# Antibody recognition of a MIP18 family-like domain-containing protein

The target is a MIP18 family-like domain-containing protein: MGRKHVALQRRVARVLAGWNDPHDTKPYPQLDIVQQVDIAEDGEVNLTVKPARPHCPCCLLDLDALRKRLLEVKGVSFVQINVVDIPAAPRWTRAVNR

The starting antibody Fv, with heavy (HC) and light (LC) chains each numbered sequentially: VH: EVQLVQSGAEVKKPGASVKVSCKASGYDFTRYFIHWVRQAPGQGLEWIGGILARLDYKVYRRKFQGRVTMTADTSTSTVYMELSSLRSEDTAVYYCARETQYDVFDVWGQGTLVTVSS VL: DVQVTQSPSSLSASVGDRVTITCRSSQSLLDSKGDNDLSWYLHKPGKAPQLLIYEASNRASGVPDRFSGSGSGTDFTLTISSLQPEDFATYYCMQSYDGAFTFGQGTKVEIK

Predicted starting complex, target first:
Amino acid sequence: MGRKHVALQRRVARVLAGWNDPHDTKPYPQLDIVQQVDIAEDGEVNLTVKPARPHCPCCLLDLDALRKRLLEVKGVSFVQINVVDIPAAPRWTRAVNR
Amino acid sequence: EVQLVQSGAEVKKPGASVKVSCKASGYDFTRYFIHWVRQAPGQGLEWIGGILARLDYKVYRRKFQGRVTMTADTSTSTVYMELSSLRSEDTAVYYCARETQYDVFDVWGQGTLVTVSS
Amino acid sequence: DVQVTQSPSSLSASVGDRVTITCRSSQSLLDSKGDNDLSWYLHKPGKAPQLLIYEASNRASGVPDRFSGSGSGTDFTLTISSLQPEDFATYYCMQSYDGAFTFGQGTKVEIK
Repeated sequence: MGRKHVALQRRVARVLAGWNDPHDTKPYPQLDIVQQVDIAEDGEVNLTVKPARPHCPCCLLDLDALRKRLLEVKGVSFVQINVVDIPAAPRWTRAVNR
Repeated sequence: EVQLVQSGAEVKKPGASVKVSCKASGYDFTRYFIHWVRQAPGQGLEWIGGILARLDYKVYRRKFQGRVTMTADTSTSTVYMELSSLRSEDTAVYYCARETQYDVFDVWGQGTLVTVSS
Repeated sequence: DVQVTQSPSSLSASVGDRVTITCRSSQSLLDSKGDNDLSWYLHKPGKAPQLLIYEASNRASGVPDRFSGSGSGTDFTLTISSLQPEDFATYYCMQSYDGAFTFGQGTKVEIK
């Protein structure tokens, strides 16, 4: 694991630590919303999430905002948020990554 | 106002351990990395490692891996750095510092002198 | 590992002088967003270090405008346009490009 990869992981962790759920004061990782984080050495970030509120439009918009914020991180080249474990998961995944 | 306040000076023997505290105030310290940087007498600044308390995420400089442990107590807004197997070359002033989104240290503690002597 | 080297190691100057300190990196510090991951700090004996410049050229909050940073890639400069008595200190550059934070060896500025 290269040193630039460690820097990238540190920067992404910083964003996630500050990213609170719209309906809670805790960040996504502490609410079991973040299921998996994959960060490639070339800056591709794949985040797997299970929304706490599967029918809430503001939670879908918040995931879109998170993707855009992660794209601003130094060294990040690509961000995909994979929504899982809700009835509309494919639609949410398409909407967030458009 | 954002502040980092460190524990007082320590005198230790070779082979012992030291634990330095850094109490944060004026901001939500759990959302930012707090790092440790030291300066030995007559030497420059040397980074040791850092901790992001909210995620319990730690990074250590390879030189210190295995000898350093960083922990956080969110109830007291305090970060700790423990350095074990002390040697005389570990004699230094130890600073805690807050990392910003620009990967720089904008707020520093006042420093803690650790003296390792037989 | 990325190394940074400062020049000179020390210098003497008078109040009002223009002072220039250089920092050279073993590899380019220009990141994928077009920012140089180099910062400058001031350190006085008995005090904590103080951030002066981030991303090569941006002054930190509260830093007087006589301090300026320039450069890109591997070569960087800190300039003090008119040295004041309170500027007597040791100055450090720091790289934050890789997973570590590496300081230069320092430049001691002494007032004649």

All structures and effects on binding here are computed rather than measured, and reflect how favorably a predicted interface is judged.

## The target's basic side chains

The first step combines HC R31S, HC F33V and LC E55Y, and the prediction is that binding weakens greatly. In the starting design, HC R31 grazes target A17 and G18, HC F33 rests against target R10, and LC E55 forms a salt bridge with target K74. The variant cannot be placed reliably on the target. Lost packing and charge pairing are plausible causes, and the starting design remains the current lead.

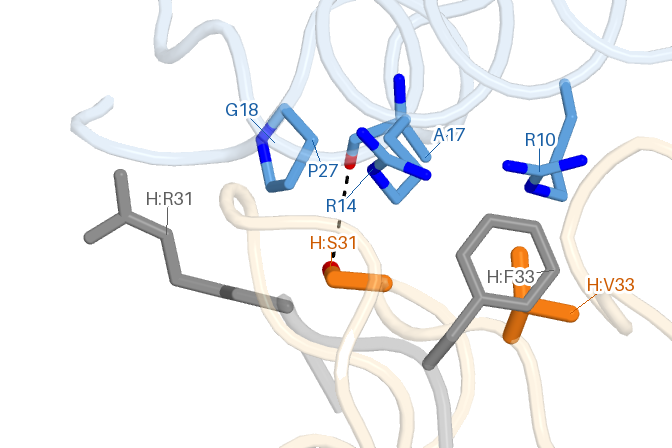
HC F33V and R31S near target R10, A17 and G18, with old side chains gray, new ones orange and target residues blue. Each close-up shows one of several predicted models, with close polar atoms joined by dashes; the text counts only contacts that most of the models share.

HC R31K, HC D103G and LC D98G versus the current lead: far weaker predicted binding. HC D103, in CDR-H3, pairs with target R10, R11 and R14, while LC D98, in CDR-L3, pairs with target R3. No dependable complex emerges. Removing these carboxylates probably matters more than the conservative exchange at HC 31.

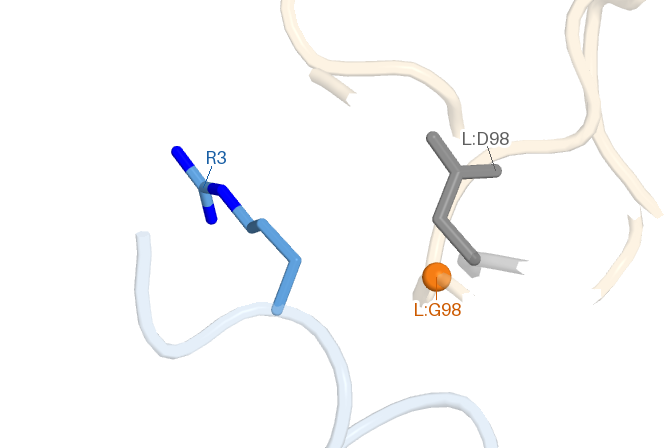
LC D98G beside target R3.

Together, HC L52K and LC G99Q sharply decrease the binder's predicted affinity. HC L52 lies against target A13 and A17, a nonpolar helix surface that offers little to a charged lysine. LC G99 makes a backbone hydrogen bond with target R3, so close an approach that glutamine may not fit. Both explanations are inferences, since the variant's position is uncertain.

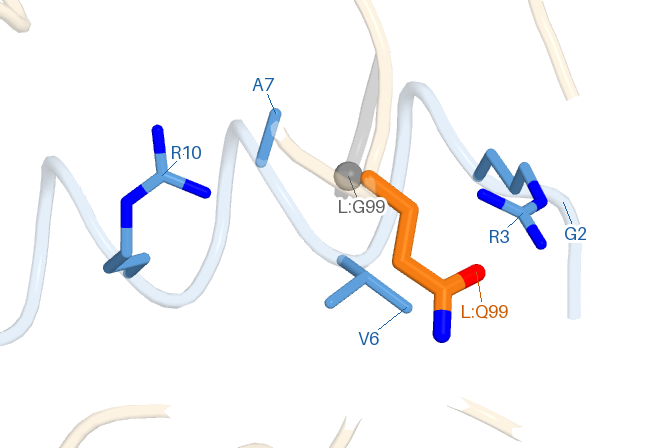
LC G99Q laid onto the earlier design's pose, near target R3, V6, A7 and R10.

After HC Q101Y, LC G99L and LC F101D, the binder is expected to hold the target much more loosely. In the current lead, HC Q101 and LC G99 bond through their backbones to target R14 and R3, respectively, and LC F101 leans on target R10. Aspartate could attract that arginine but lacks the ring's broad surface. With no trustworthy binding mode, the cause stays open, and the starting design is retained.

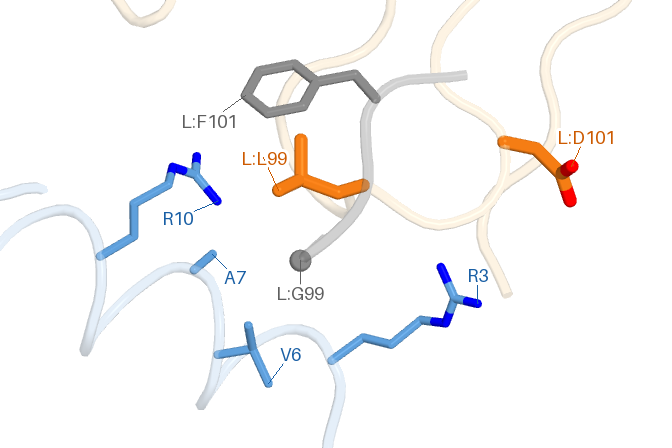
LC G99L and F101D laid onto the earlier design's pose, near target R3, V6, A7 and R10.

## The target's K74 to V76 loop and neighboring helix

The next step pairs HC T100N with LC S32N, which together are predicted to strengthen binding. HC 100 only brushes target R14 with either side chain. In CDR-L1, LC S32 hydrogen-bonds to the backbone of target G75; the longer asparagine also reaches the V76 backbone and settles against G75. Nearby, the LC S96 backbone gains a bond to target R11. An amide suits exposed loop backbone, which may explain the gain, and both mutations enter the current lead.

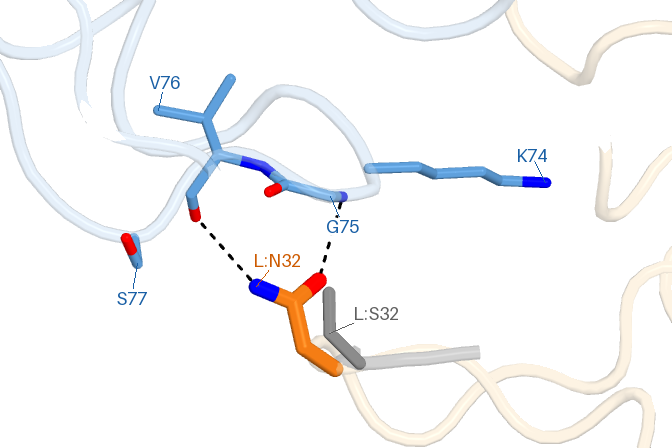
LC S32N beside target K74, G75, V76 and S77.

HC Y102H, LC E55M and LC F101Y versus the current lead: weaker computed binding. HC 102 stays at the fringe of target K74. LC Y101 keeps the packing on target R10 and adds a hydrogen bond, but LC M55 gives up the salt bridge to target K74, and HC Y57 slips off target Q9. The lost charge pair may outweigh the new bond. The mutations are dropped.

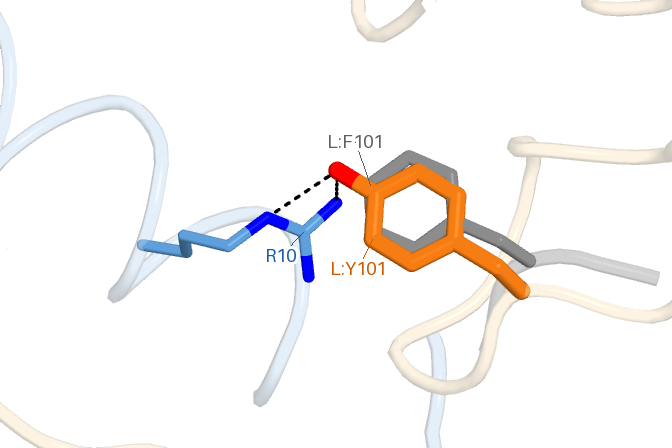
LC F101Y beside target R10.

Within the binder, LC N32H and LC F101W decrease predicted affinity and are not kept. Tryptophan still lies against target R10. Histidine touches target G75 but loses the backbone bonds to G75 and V76, perhaps because its ring presents polar atoms differently. LC D31 and K33 also lose packing on target K74 and E72, respectively, and LC S96 releases target R11.

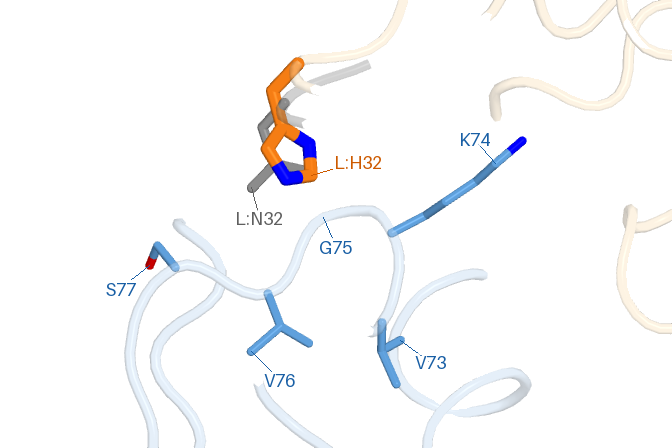
LC N32H beside the target loop from V73 to S77.

After HC Y57A and the reversion LC N32S, the modelled grip is looser than the current lead's. Alanine cannot reach target Q9 and A13, which the tyrosine covers, and serine merely skims target G75. HC R31, F33 and V59 pick up packing, but other contacts disappear, including the salt bridge from HC D103 to target R10. Either mutation could be responsible, and neither is retained.

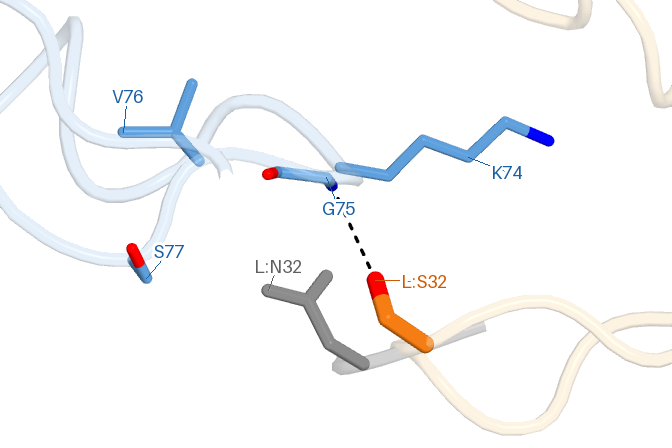
LC N32S beside target G75 and V76.

## CDR-H3 and the target's arginines

HC Q101D with LC D31S is predicted to strengthen binding. HC Q101 is only in marginal contact with target R14 in the current lead, whereas aspartate makes a salt bridge and a backbone hydrogen bond to it. LC S31 preserves the packing on target K74. New salt bridges also link HC D103 to target K74 and LC D37 to target R11. Negative charge seems better placed in this arrangement, and both mutations carry forward.

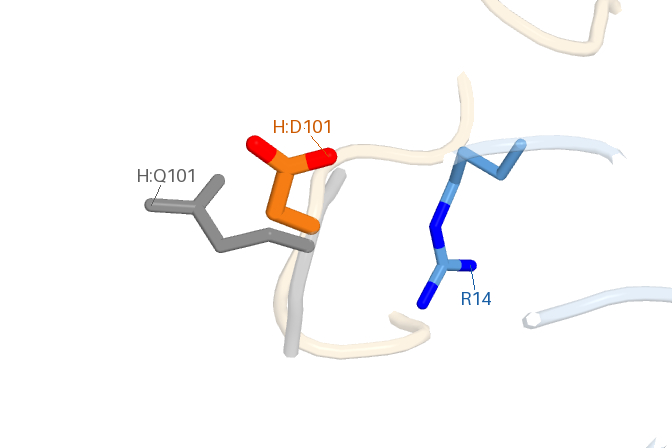
HC Q101D beside target R14.

HC Y57R and HC D103E versus the current lead: far weaker in the prediction. Arginine trades packing on target A13 for a glancing contact with target Q9. Glutamate still pairs with target R10, R11 and R14 but no longer with K74. Backbone bonds from HC D101 to target R14 and from HC R54 to target Q30 also vanish. The longer acid may distort a closely fitted network, although its effect is not isolated. The pair is discarded.

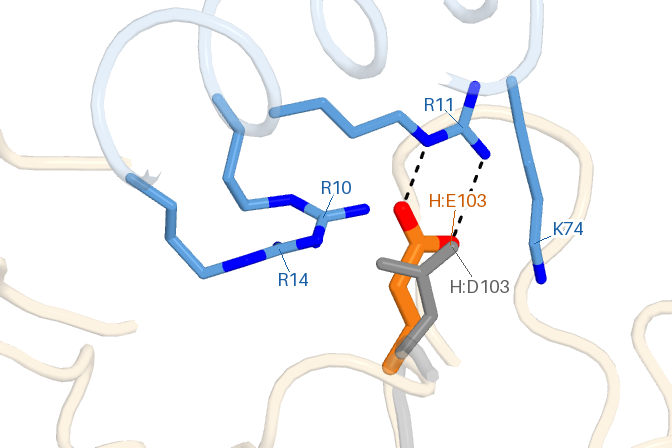
HC D103E among target R10, R11, R14 and K74.

## The target's N-terminal helix and flanking loops

LC Y97K and LC A100E together leave predicted affinity essentially unaltered. Lysine gives up the tyrosine's packing on target K4 and hardly reaches target A7 and R11. Glutamate turns a faint contact with target R3 into packing and a salt bridge. Gain and loss may cancel, and the current lead stands.

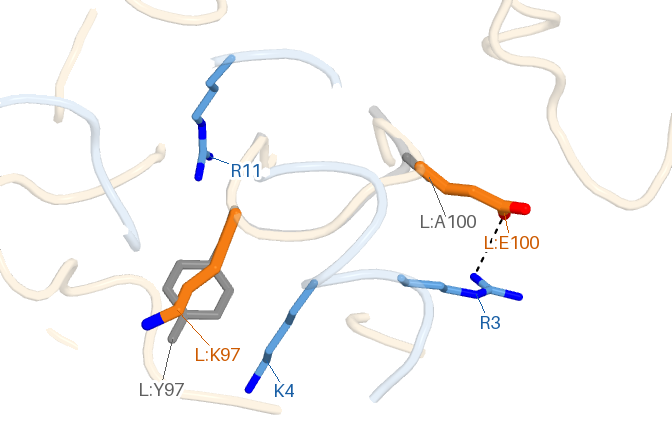
LC Y97K and A100E near target R3, K4 and R11.

After LC N32S and LC G99A, the binder is expected to hold on more loosely. LC G99 makes only light contacts in the current lead; alanine packs against target R3 and V6 and restores the backbone bond to R3. Serine keeps its bond to target G75 but loses the packing there and the bond to V76, while LC D37 loses packing on target K74. The reversion looks the likelier cost, and neither mutation is adopted here.

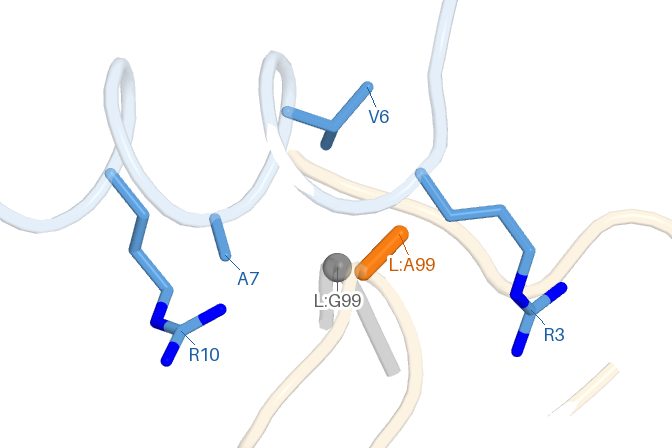
LC G99A near target R3, V6, A7 and R10.

The prediction for HC R54L, HC Y57R and LC G99A is stronger binding. In CDR-H2, leucine surrenders hydrogen bonds to target A17, N20 and Q30 but nestles against A17, P27 and Q30. HC R31 takes up a similar polar role, bonding to target N20 and the T25 backbone. HC R57 leaves target A13 and hydrogen-bonds to Q9, while LC A99 again engages target R3 and V6. All three join the current lead. HC Y57R and LC G99A also appear in earlier losing steps, so a combination's result is no verdict on each member.

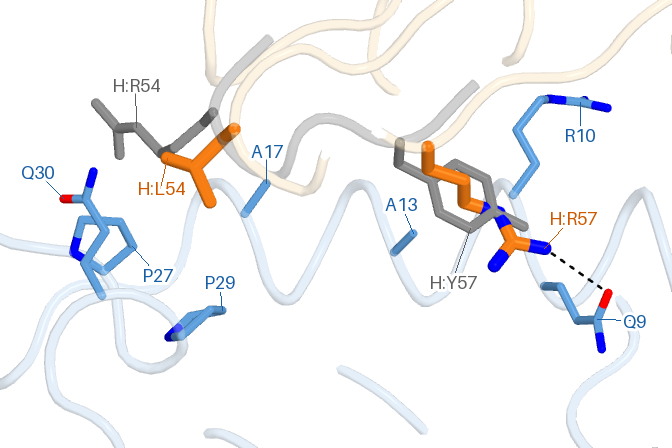
HC R54L and Y57R near target Q9, A13, A17, P27 and Q30.

LC N32D and LC D98T versus the current lead: about equivalent in computed binding. Aspartate retains only the bond to the target G75 backbone, and threonine stays against target R3 without a salt bridge. LC K33 shifts a backbone contact from target L71 to V73, and LC D35 gains packing on target K74. The contacts do not clearly explain the tie, but they suggest that the bond from LC 32 to target V76 is not indispensable. The current lead is unchanged.

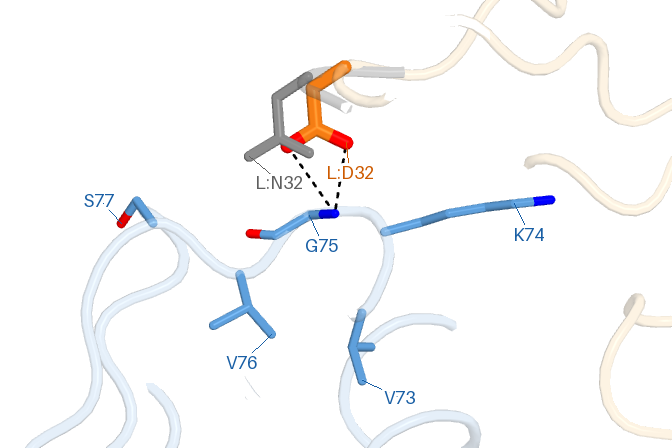
LC N32D beside the target loop from V73 to S77.

Within the binder, LC K33F and LC E55W greatly decrease predicted affinity. LC K33 stretches along target E72, V73 and K74 and bonds to the backbone of L71 and V76, while LC E55 pairs with target K74. Bulky aromatics cannot reproduce that polar pattern, which probably explains why no convincing complex forms. Both are set aside.

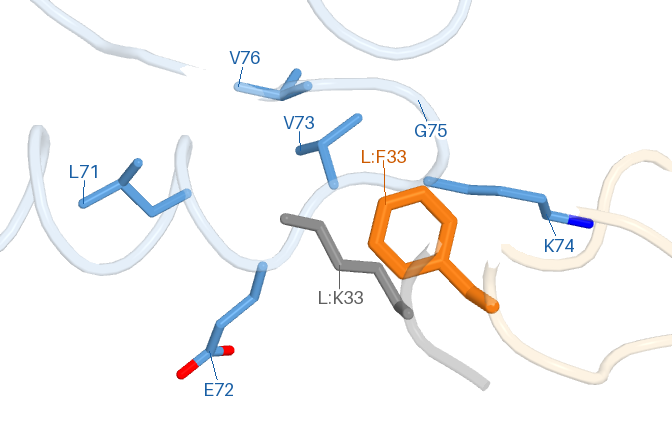
LC K33F beside target residues L71 to V76.

After LC Y97A and LC A100D, the binder is predicted to hold the target more tightly. Alanine loses the tyrosine's contacts with target K4 but keeps the backbone bond to target R11. Aspartate replaces a slight touch on target R3 with packing and a salt bridge, as LC D98 relinquishes its own bridge. HC Y60 and R62 also gain contacts with target R3, and HC V59 with target V6. Unlike the earlier LC Y97K and A100E pair, this one adds no positive charge beside a basic surface, although the shorter acid could also matter. Both mutations are kept.

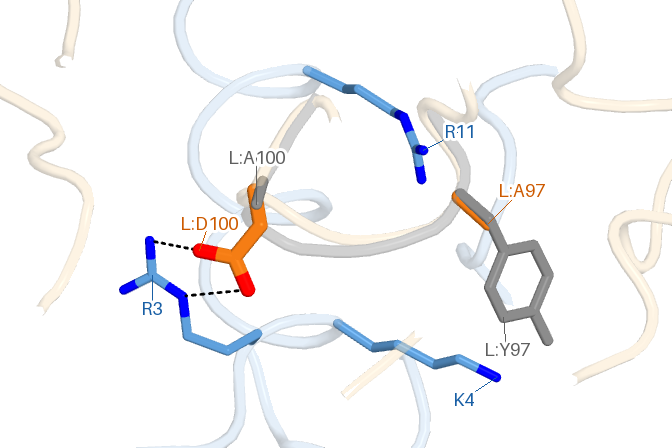
LC Y97A and A100D near target R3, K4 and R11.

## The whole interface

The best design overall carries HC R54L, Y57R, T100N and Q101D with LC D31S, S32N, Y97A, G99A and A100D. Its interface is modelled with confidence, and its predicted binding is far better than the starting design's.

Its sequence is: VH: EVQLVQSGAEVKKPGASVKVSCKASGYDFTRYFIHWVRQAPGQGLEWIGGILALLDRKVYRRKFQGRVTMTADTSTSTVYMELSSLRSEDTAVYYCARENDYDVFDVWGQGTLVTVSS VL: DVQVTQSPSSLSASVGDRVTITCRSSQSLLSNKGDNDLSWYLHKPGKAPQLLIYEASNRASGVPDRFSGSGSGTDFTLTISSLQPEDFATYYCMQSADADFTFGQGTKVEIK

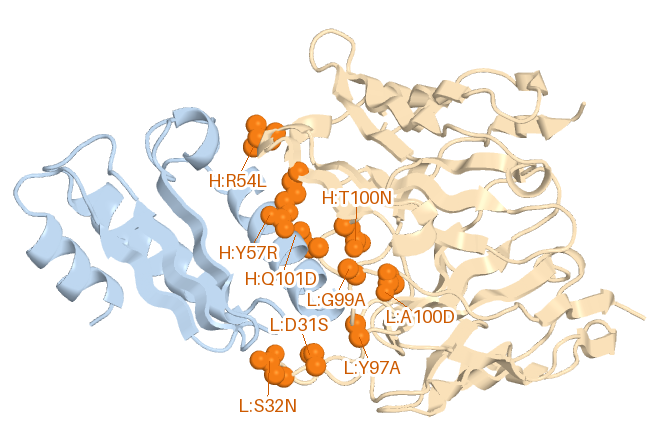
The final complex, with the target pale blue, the binder pale orange and side chains that differ from the start as orange spheres.

The predictions favor well-placed acids facing the target's basic residues. HC E99, D101 and D103 surround the target's R10, R11 and R14 cluster, LC D37 and E55 meet target K74, and LC D100 meets target R3. Phenylalanines at HC 33 and LC 101 add packing on target R10.

Around these charges, the favored design presents leucines at HC 52, 54 and 55 to the nonpolar patch of target A13, A17, P27 and P29, with HC R31 and R57 hydrogen-bonding at its edges. The target loop around G75 appears to prefer polar partners for its backbone: lysine at LC 33 and asparagine, or perhaps aspartate, at LC 32. Small side chains suit LC 97 and 99.

The predictions disfavor combinations that remove or lengthen the acid at HC 103, neutralize LC 55, put a charge at HC 52, place an aromatic at LC 33 or enlarge LC 99 well beyond alanine. Because every step changes several residues, these individual preferences remain inferences.